Q: What are the target and the starting design?

A: The target is a bacterial EAL domain-containing protein: MFTHHYQPIKSLNENRTELHIEALFRCEARNLFDQELLKKVPIEDQFDSIILQLKKLNRDFLVHFNVIPYITVEQLDSVYSVCLKRRVDPANVVIEVLEIGVVELQTLKHARNLGFKLALDDFGKGSSIENISTDFFFDFIKFDRSFLQSGVHLALISSLINDLQHFFPLTQFVLEGVESIGHYNFCKTLPLHYVQGFYLSKPLTIEELYMYNSKEKIAC

The starting design is a 66-residue minibinder: STEQNRLFLKILIKLGKLIIELNKPSKSYKSIKKKIDAYQGFATDDNKDDVKKVLKELDEAADDDD

Predicted structure:
Amino acid sequence: MFTHHYQPIKSLNENRTELHIEALFRCEARNLFDQELLKKVPIEDQFDSIILQLKKLNRDFLVHFNVIPYITVEQLDSVYSVCLKRRVDPANVVIEVLEIGVVELQTLKHARNLGFKLALDDFGKGSSIENISTDFFFDFIKFDRSFLQSGVHLALISSLINDLQHFFPLTQFVLEGVESIGHYNFCKTLPLHYVQGFYLSKPLTIEELYMYNSKEKIAC
Amino acid sequence: STEQNRLFLKILIKLGKLIIELNKPSKSYKSIKKKIDAYQGFATDDNKDDVKKVLKELDEAADDDD
């Protein structure tokens, strides 16, 4: 049996109204990622399970859905069919390309034509660099915690992100692995849009996400 | 366009420098080297030597895995 945990993605730019989250596949019995179980579950069933849980929030959401190692046109069409069935706008769904896979440009264009948002995970690691080109932008580019190492060139990191923003003006930047106030304060000095990590929130069960959602509405 | 490719190469060089500085796994070095190789024809007089230096450093970093 499978389930999902949900990790909030915090905006650095204040007052976003949608719930921005990443859905993380789990083996229900072990509460851990299980690649063999993942392979046995059709991608549309994984996605439908997420949507059924999130619709109960009665709130606009933006959910990142991880595809491993890549997604085919047929699988994209199946996920889109779930969006139609459940009356979910594909623009509320971010298809997240992992660093272990390369997705063909035509497949990425197909996802955008269906209305999905796109994210590139662990930029600079593994095959992630092979997924970018001059002819296509991702809605989100995500940097891992190694970019937070102390003594690393802040000016070079900032310069890179600024050049990426200039080249891809519609792309927003996320830094992952924020585990301390020091990490968080460092991120605030960078031209980032979002942060994610245990300092802000651990991955939540759906029950914990319901409680998180209730508290966030009151605090606003 | 030629201007877009020049800007993209500039981004790849900065990323290559960061990957070297962060001491990432050799797969990262090979991936960024491959991308820079593909775009090095768009180097200008301002960055041509820097491009060559970064390619050499990435190549050396990738070979450390043996």

All structures and effects here come from a structure prediction model, so real binding may differ.

Q: How does the binder sit?

A: Its first helix lays Phe8, Ile11, Leu15 and Leu18 along a largely hydrophobic target surface that includes Ile129, Ile132, Leu156, Leu160 and Phe167. Binder Lys14 pairs with target Asp163, and the second helix follows the target from Gly124 to Thr134. This design is the first baseline. Below, mutated residues are the binder's, and their contact partners are the target's.

Q: Leu7 touches Phe167, Leu22 touches Phe147, Lys24 pairs with Asp144, and Tyr39 meets Thr134. Do Leu7Ile, Leu22Glu, Lys24Tyr and Tyr39Phe cost any binding?

A: No, predicted binding holds, and the baseline stays. Glu22 shifts to His153 and Tyr24 to Lys125 and Gly126, suggesting that the lost salt bridge is replaceable.

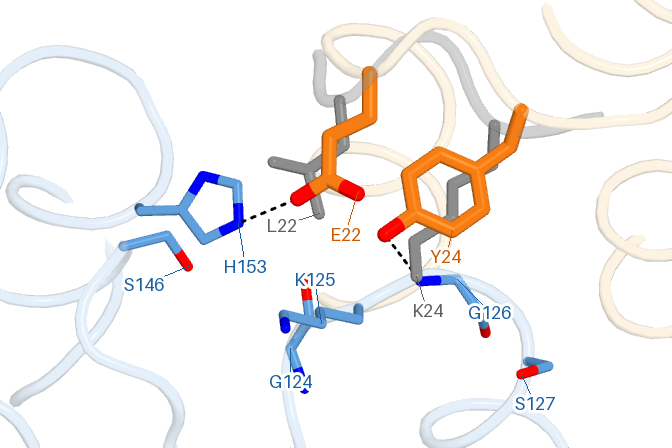
Lys24Tyr and Leu22Glu near Lys125, Gly126 and His153, with old side chains gray, new ones orange and target residues blue. Only one of the repeated predictions is pictured each time, with dashes for its possible hydrogen bonds; the text follows the consensus of the predictions, so the two can differ.

Q: Phe8 lies against Ile132, Ser133, Thr134 and Phe167, while Lys34 grazes Glu130. Does the Phe8Val, Lys34Asp mutant enhance binding?

A: No, it reduces predicted binding. Val8 reaches only Ile132 and Phe167, and Asp34 has no lasting partner. Valine probably underfills the ring's space, though an acid near Glu130 may also hurt.

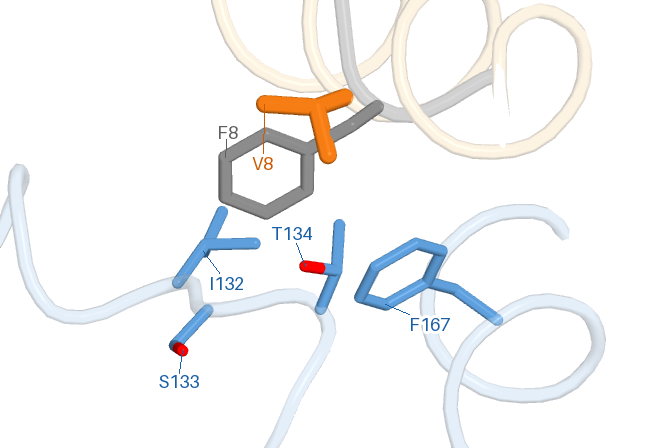
Phe8Val beside Ile132, Thr134 and Phe167.

Q: Gln4 touches Phe167, Lys14 bonds to Ser159 and Asp163, and Leu15 and Ile32 share Ile129. Characterise the effect of Gln4Asn, Lys14Trp, Leu15Tyr and Ile32Ala.

A: Unfavourable: modelled binding suffers. Trp14 hydrogen-bonds to Asp163 but cannot form a salt bridge, Tyr15 trades Leu160 for Gly124, and Ala32 hardly reaches Ile129. Any of these could contribute.

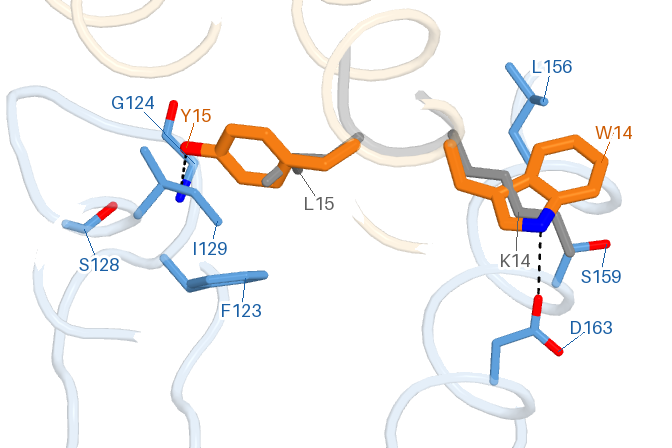
Lys14Trp and Leu15Tyr among Phe123, Gly124, Ile129 and Asp163.

Q: Phe8 and Tyr39 flank Thr134, Lys14 holds Asp163, and Ser28 bonds to the backbone of Gly124 and Gly126. Do Phe8Trp, Lys14Tyr, Ser28Leu and Tyr39Leu improve binding, or are they a liability?

A: They are a large predicted liability. The model cannot place the binder reliably, so the new contacts are unknown. Neither tyrosine's neutral ring nor leucine's hydrocarbon chain could reproduce the polar links of Lys14 and Ser28.

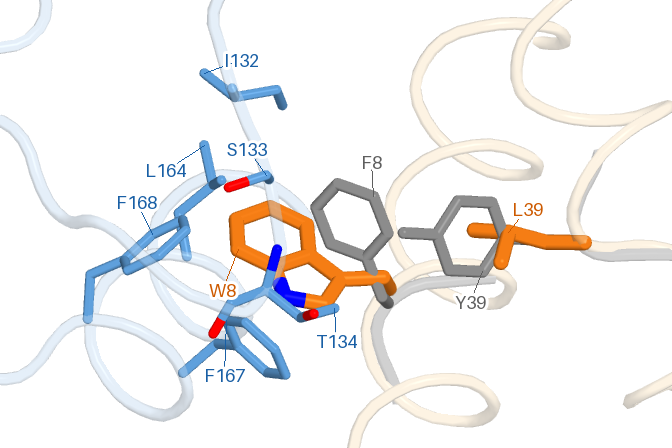
Phe8Trp and Tyr39Leu overlaid on the baseline pose near Thr134 and Phe167.

Q: Besides Lys14 at Asp163, Leu18 touches Leu156, Ile157 and Leu160, Glu21 bonds to His153, and Lys35 to the Ile132 backbone. Is there a cost to Lys14Gly, Leu18Trp, Glu21Lys and Lys35Ile?

A: Yes, a heavy predicted loss, with no dependable binding mode. Glycine removes the charge and can destabilise a helix, and tryptophan may crowd position 18.

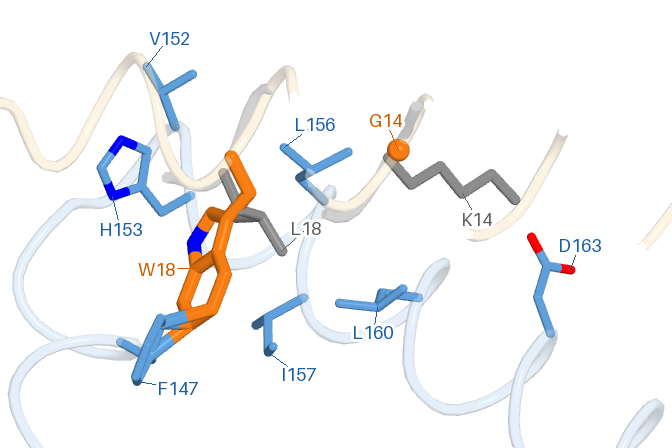
Leu18Trp and Lys14Gly near Leu156, Ile157, Leu160 and Asp163.

Q: Leu7, Phe8 and Ile11 surround Phe167, and Ser28 holds the glycine loop. Do Leu7Glu, Phe8Ala, Ile11Val and Ser28Gly enhance binding?

A: No, predicted binding falls sharply and the placement becomes uncertain. Stripping hydrophobic surface from three neighbours of Phe167 is a plausible cause.

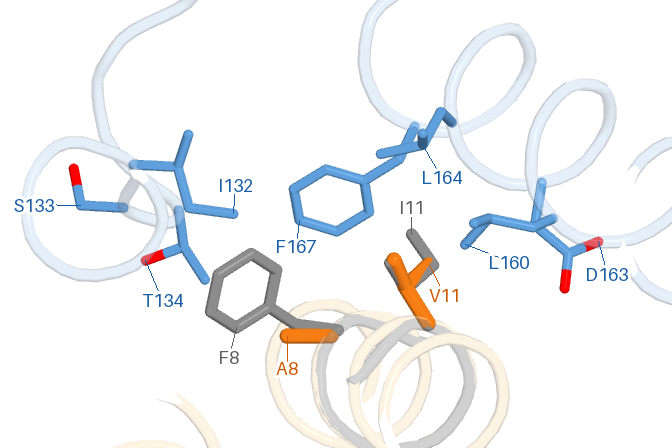
Phe8Ala and Ile11Val overlaid on the baseline pose near Ile132, Leu164 and Phe167.

Q: Lys17 brushes Leu156, and Ser31 hydrogen-bonds to Gly126 and Glu130. What is the effect of Lys17Met and Ser31Ala?

A: Favourable: predicted binding improves, and this becomes the baseline. Met17 still only brushes Leu156, while Ala31 rests against Gly126 and Ile129. A small nonpolar, helix-favouring residue may suit this close approach, but the two mutations aren't separated.

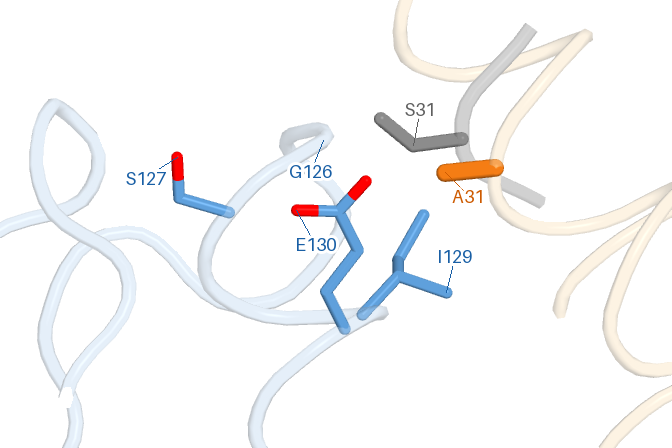
Ser31Ala beside Gly126, Ile129 and Glu130.

Q: Gln4 touches Phe167, and Leu22 now touches Phe147 and Val152. Are Gln4Arg and Leu22Ile an improvement or a liability?

A: Neither; the prediction is neutral, so the baseline stays. Arg4 adds hydrogen bonds to the backbone of Thr134 and Phe167, and Ile22 trades Val152 for Ser146. Exposed hydrogen bonds compete with water, which may limit their value.

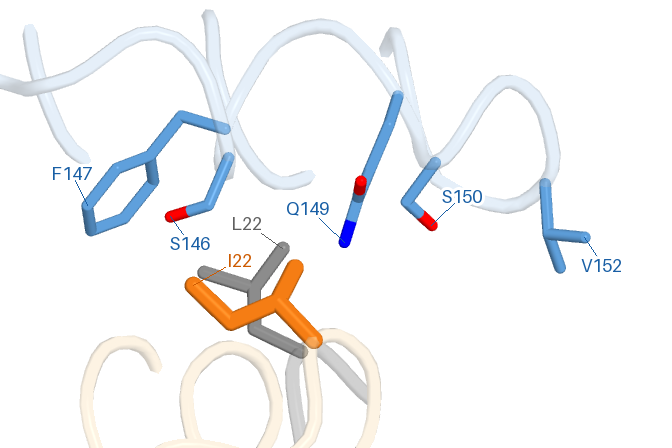
Leu22Ile near Ser146, Phe147 and Val152.

Q: Ile11 meets Asp163, Leu164 and Phe167, Leu22 meets Phe147, Ala31 meets Gly126, and Tyr39 meets Thr134. Do Ile11Val, Leu22Phe, Ala31Asn and Tyr39Asp cost anything?

A: Yes, much predicted binding is lost. Phe22 keeps its neighbours, but Val11 loses Phe167 and Asp39 leaves Thr134. Asn31 bonds to Glu130 while binder Ser28 loses its backbone bonds, so the second helix may be less well seated.

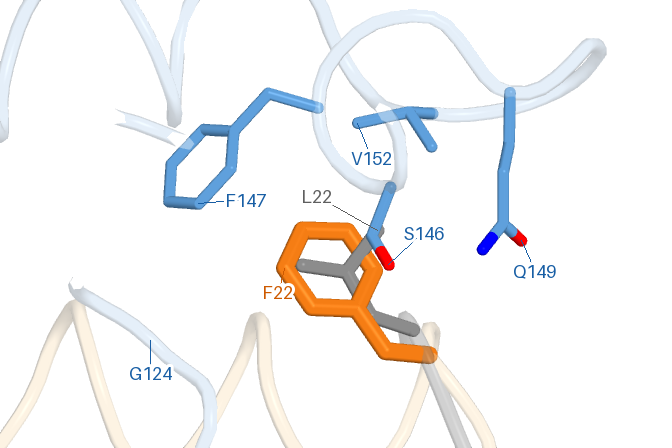
Leu22Phe near Ser146, Phe147 and Val152.

Q: Lys24 bonds to Asp144 and Ser146, while Asp64 has no steady partner. Does the Lys24Met, Asp64Ser mutant bind better?

A: No, predicted binding is essentially unaltered, and the baseline stays. Met24 lies against Ser146 and Phe147, perhaps offsetting the lost salt bridge. Ser64 remains off the interface.

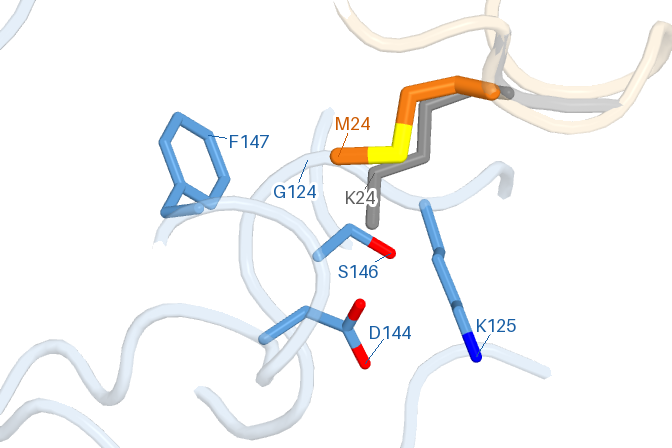
Lys24Met near Asp144, Ser146 and Phe147.

Q: Ile11 and Lys14 share Asp163, Leu18 touches Phe147, Leu156 and Ile157, and Ala31 touches Gly126. Characterise Ile11Leu, Lys14Tyr, Leu18Ile and Ala31Gly.

A: Strongly unfavourable in the prediction, with no trustworthy complex. Lys14's charge is gone again, though altered branching at 11 and 18 or a helix-loosening glycine could also matter.

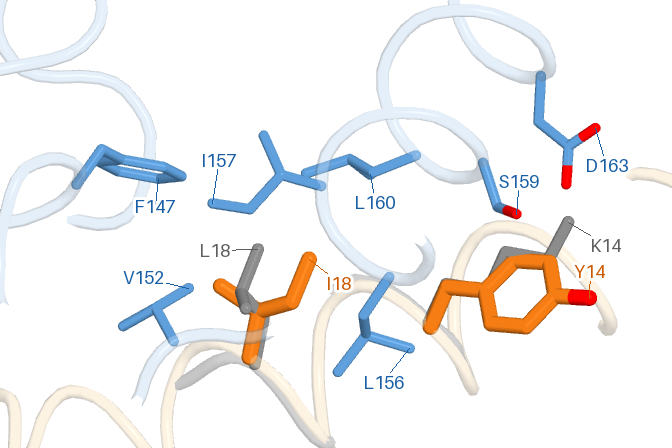
Lys14Tyr and Leu18Ile near Phe147, Leu156 and Asp163.

Q: Phe8 sits between Ile132 and Phe167, and Leu22 against Phe147 and Val152. Do Phe8Trp and Leu22Tyr help or hinder?

A: They are a predicted liability. Trp8 keeps the old contacts and adds Phe168, while Tyr22 moves to Ser150 and His153. Binder Ala31 loses Gly126, so the larger rings may shift the fit.

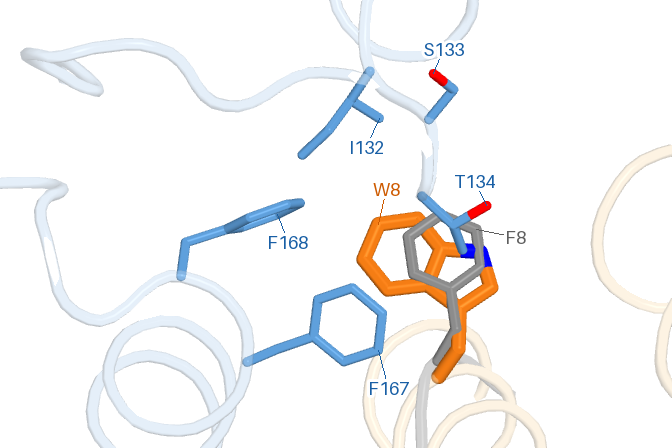
Phe8Trp among Ile132, Thr134, Phe167 and Phe168.

Q: Lys14 bonds to Asp163, Glu21 to His153, Ser28 to both loop glycines, and Lys35 to Ile132. Is binding lost with Lys14His, Glu21Asp, Ser28Asp and Lys35Glu?

A: Yes, the predicted loss is large. His14 keeps a hydrogen bond to Asp163, but the salt bridge passes to binder Lys10. Asp28 loses Gly124, and Glu35 loses Ile132 and lies against Glu130, where like charges probably repel.

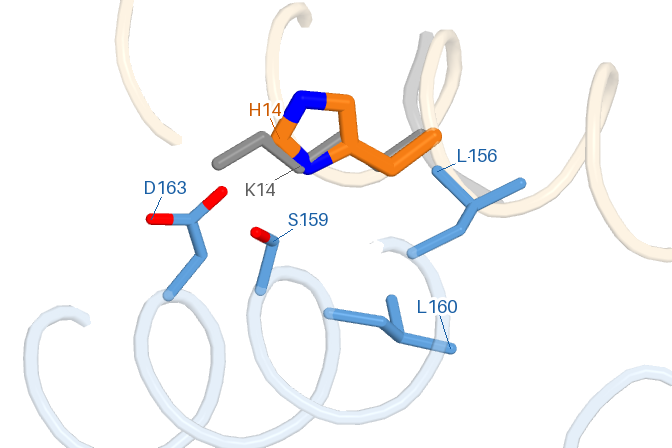
Lys14His beside Leu156, Ser159, Leu160 and Asp163.

Q: Leu18 nestles among Phe147, Leu156 and Ile157, and Lys24 pairs with Asp144. Do Leu18Phe and Lys24Glu enhance binding?

A: No, they reduce modelled binding. Phe18 adds Val152 and Glu24 pairs with Lys125, yet binder Ser28 and Ala31 lose contacts. The ring or the reversed charge may displace the second helix.

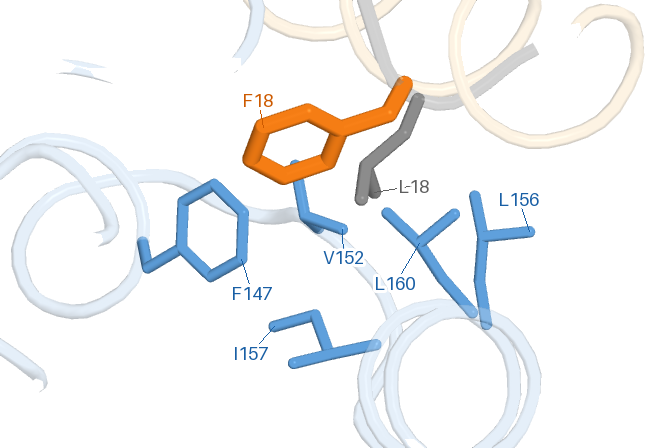
Leu18Phe among Phe147, Val152, Leu156 and Ile157.

Q: Gln4 touches Phe167, Ile19 touches Gly124, Lys24 pairs with Asp144, and Ile32 touches Ile129. What do Gln4Arg, Ile19Leu, Lys24Met and Ile32Val do?

A: Predicted binding improves, making this the baseline. Arg4 bonds to the backbone of Thr134 and Phe167, Met24 meets Lys125 and Ser146, and Leu19 and Val32 keep the old partners. Binder Leu15 regains Ile129, and Ala31 shifts to Glu130. Gln4Arg and Lys24Met each appeared in a neutral mutant, so the gain may come from repacking at 19 and 32, or from the combination.

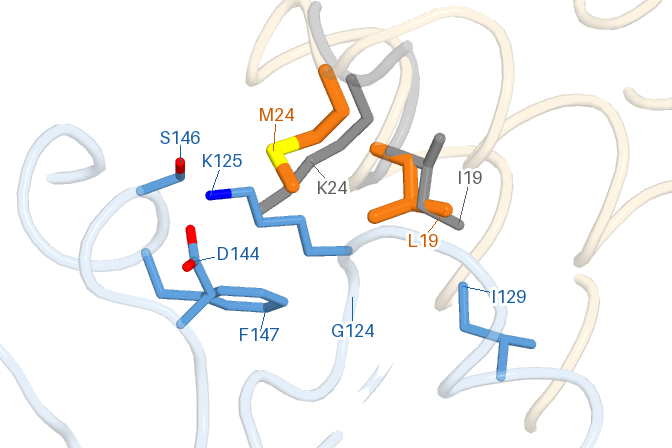
Lys24Met and Ile19Leu near Gly124, Lys125 and Ser146.

Q: Met17 brushes Leu156, Leu22 touches Phe147, Gln149 and Ser150, Ser26 is free, and Ala31 touches Glu130. Are Met17Lys, Leu22Ile, Ser26Lys and Ala31Ser a gain or a liability?

A: Neither; predicted binding is similar, and the baseline stays. Ser31 recovers its hydrogen bonds, Ile22 keeps Phe147, and both lysines contribute little contact. This undoes both earlier adopted mutations at no clear cost, so their benefit may depend on context.

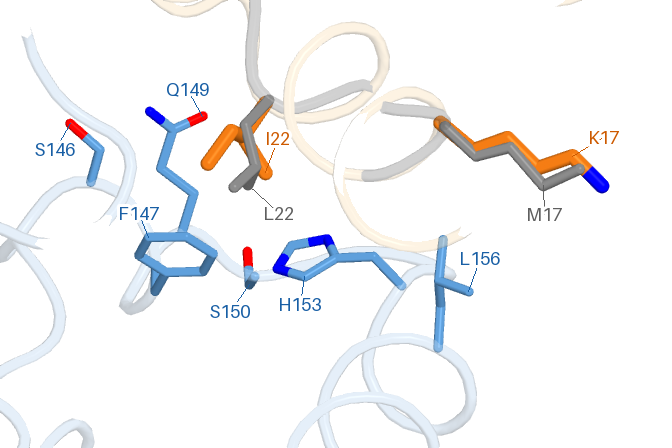
Leu22Ile and Met17Lys near Phe147, His153 and Leu156.

Q: Ile11 contacts Asp163, Leu164 and Phe167, and Tyr39 contacts Thr134. Do Ile11Met and Tyr39Met cost us anything?

A: Yes, predicted binding drops. Met11 trades Phe167 for Leu160, and Met39 scarcely reaches Thr134. Flexible chains may fill these spaces less well than isoleucine and a ring.

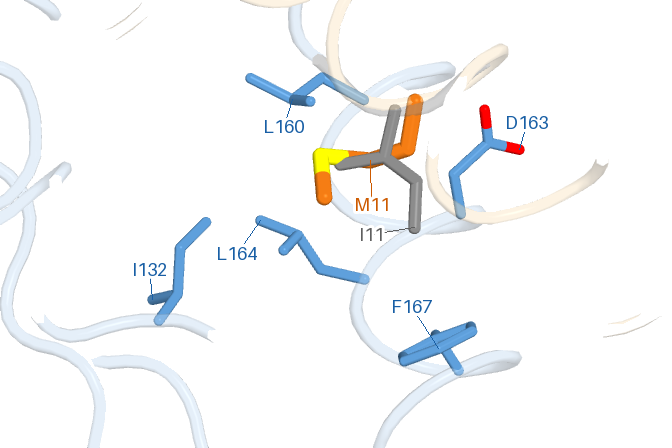
Ile11Met among Leu160, Asp163, Leu164 and Phe167.

Q: Which design is best overall?

A: The one carrying Gln4Arg, Lys17Met, Ile19Leu, Lys24Met, Ser31Ala and Ile32Val. It is predicted to bind far better than the start, with a confidently modelled interface: STERNRLFLKILIKLGMLLIELNMPSKSYKAVKKKIDAYQGFATDDNKDDVKKVLKELDEAADDDD

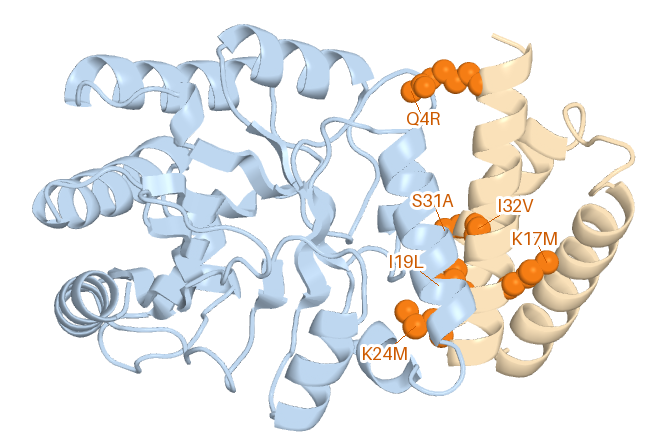
The final complex, with the target pale blue, the binder pale orange and the changed side chains as orange spheres.

Q: What does this target want from a binder?

A: The predictions favour a closely fitted hydrophobic face: Phe8 and Ile11 at target Phe167, Leu15 at Ile129 and Leu160, and Leu18 at Leu156 and Ile157. They also favour Lys14 at Asp163, Ser28 at the glycine loop, Lys35 near Glu130 and an aromatic ring at binder position 39. Every mutant altering 8, 11, 14, 15, 18, 28 or 35 fares worse, though always alongside other mutations.

Small residues suit binder position 31, and Leu19 and Val32 fit the best design. Positions 22 and 24 tolerate more variety, and Lys24's salt bridge appears dispensable. The predictions argue against shrinking or enlarging the central hydrophobic residues, removing the charge at 14, and placing acids near target Glu130.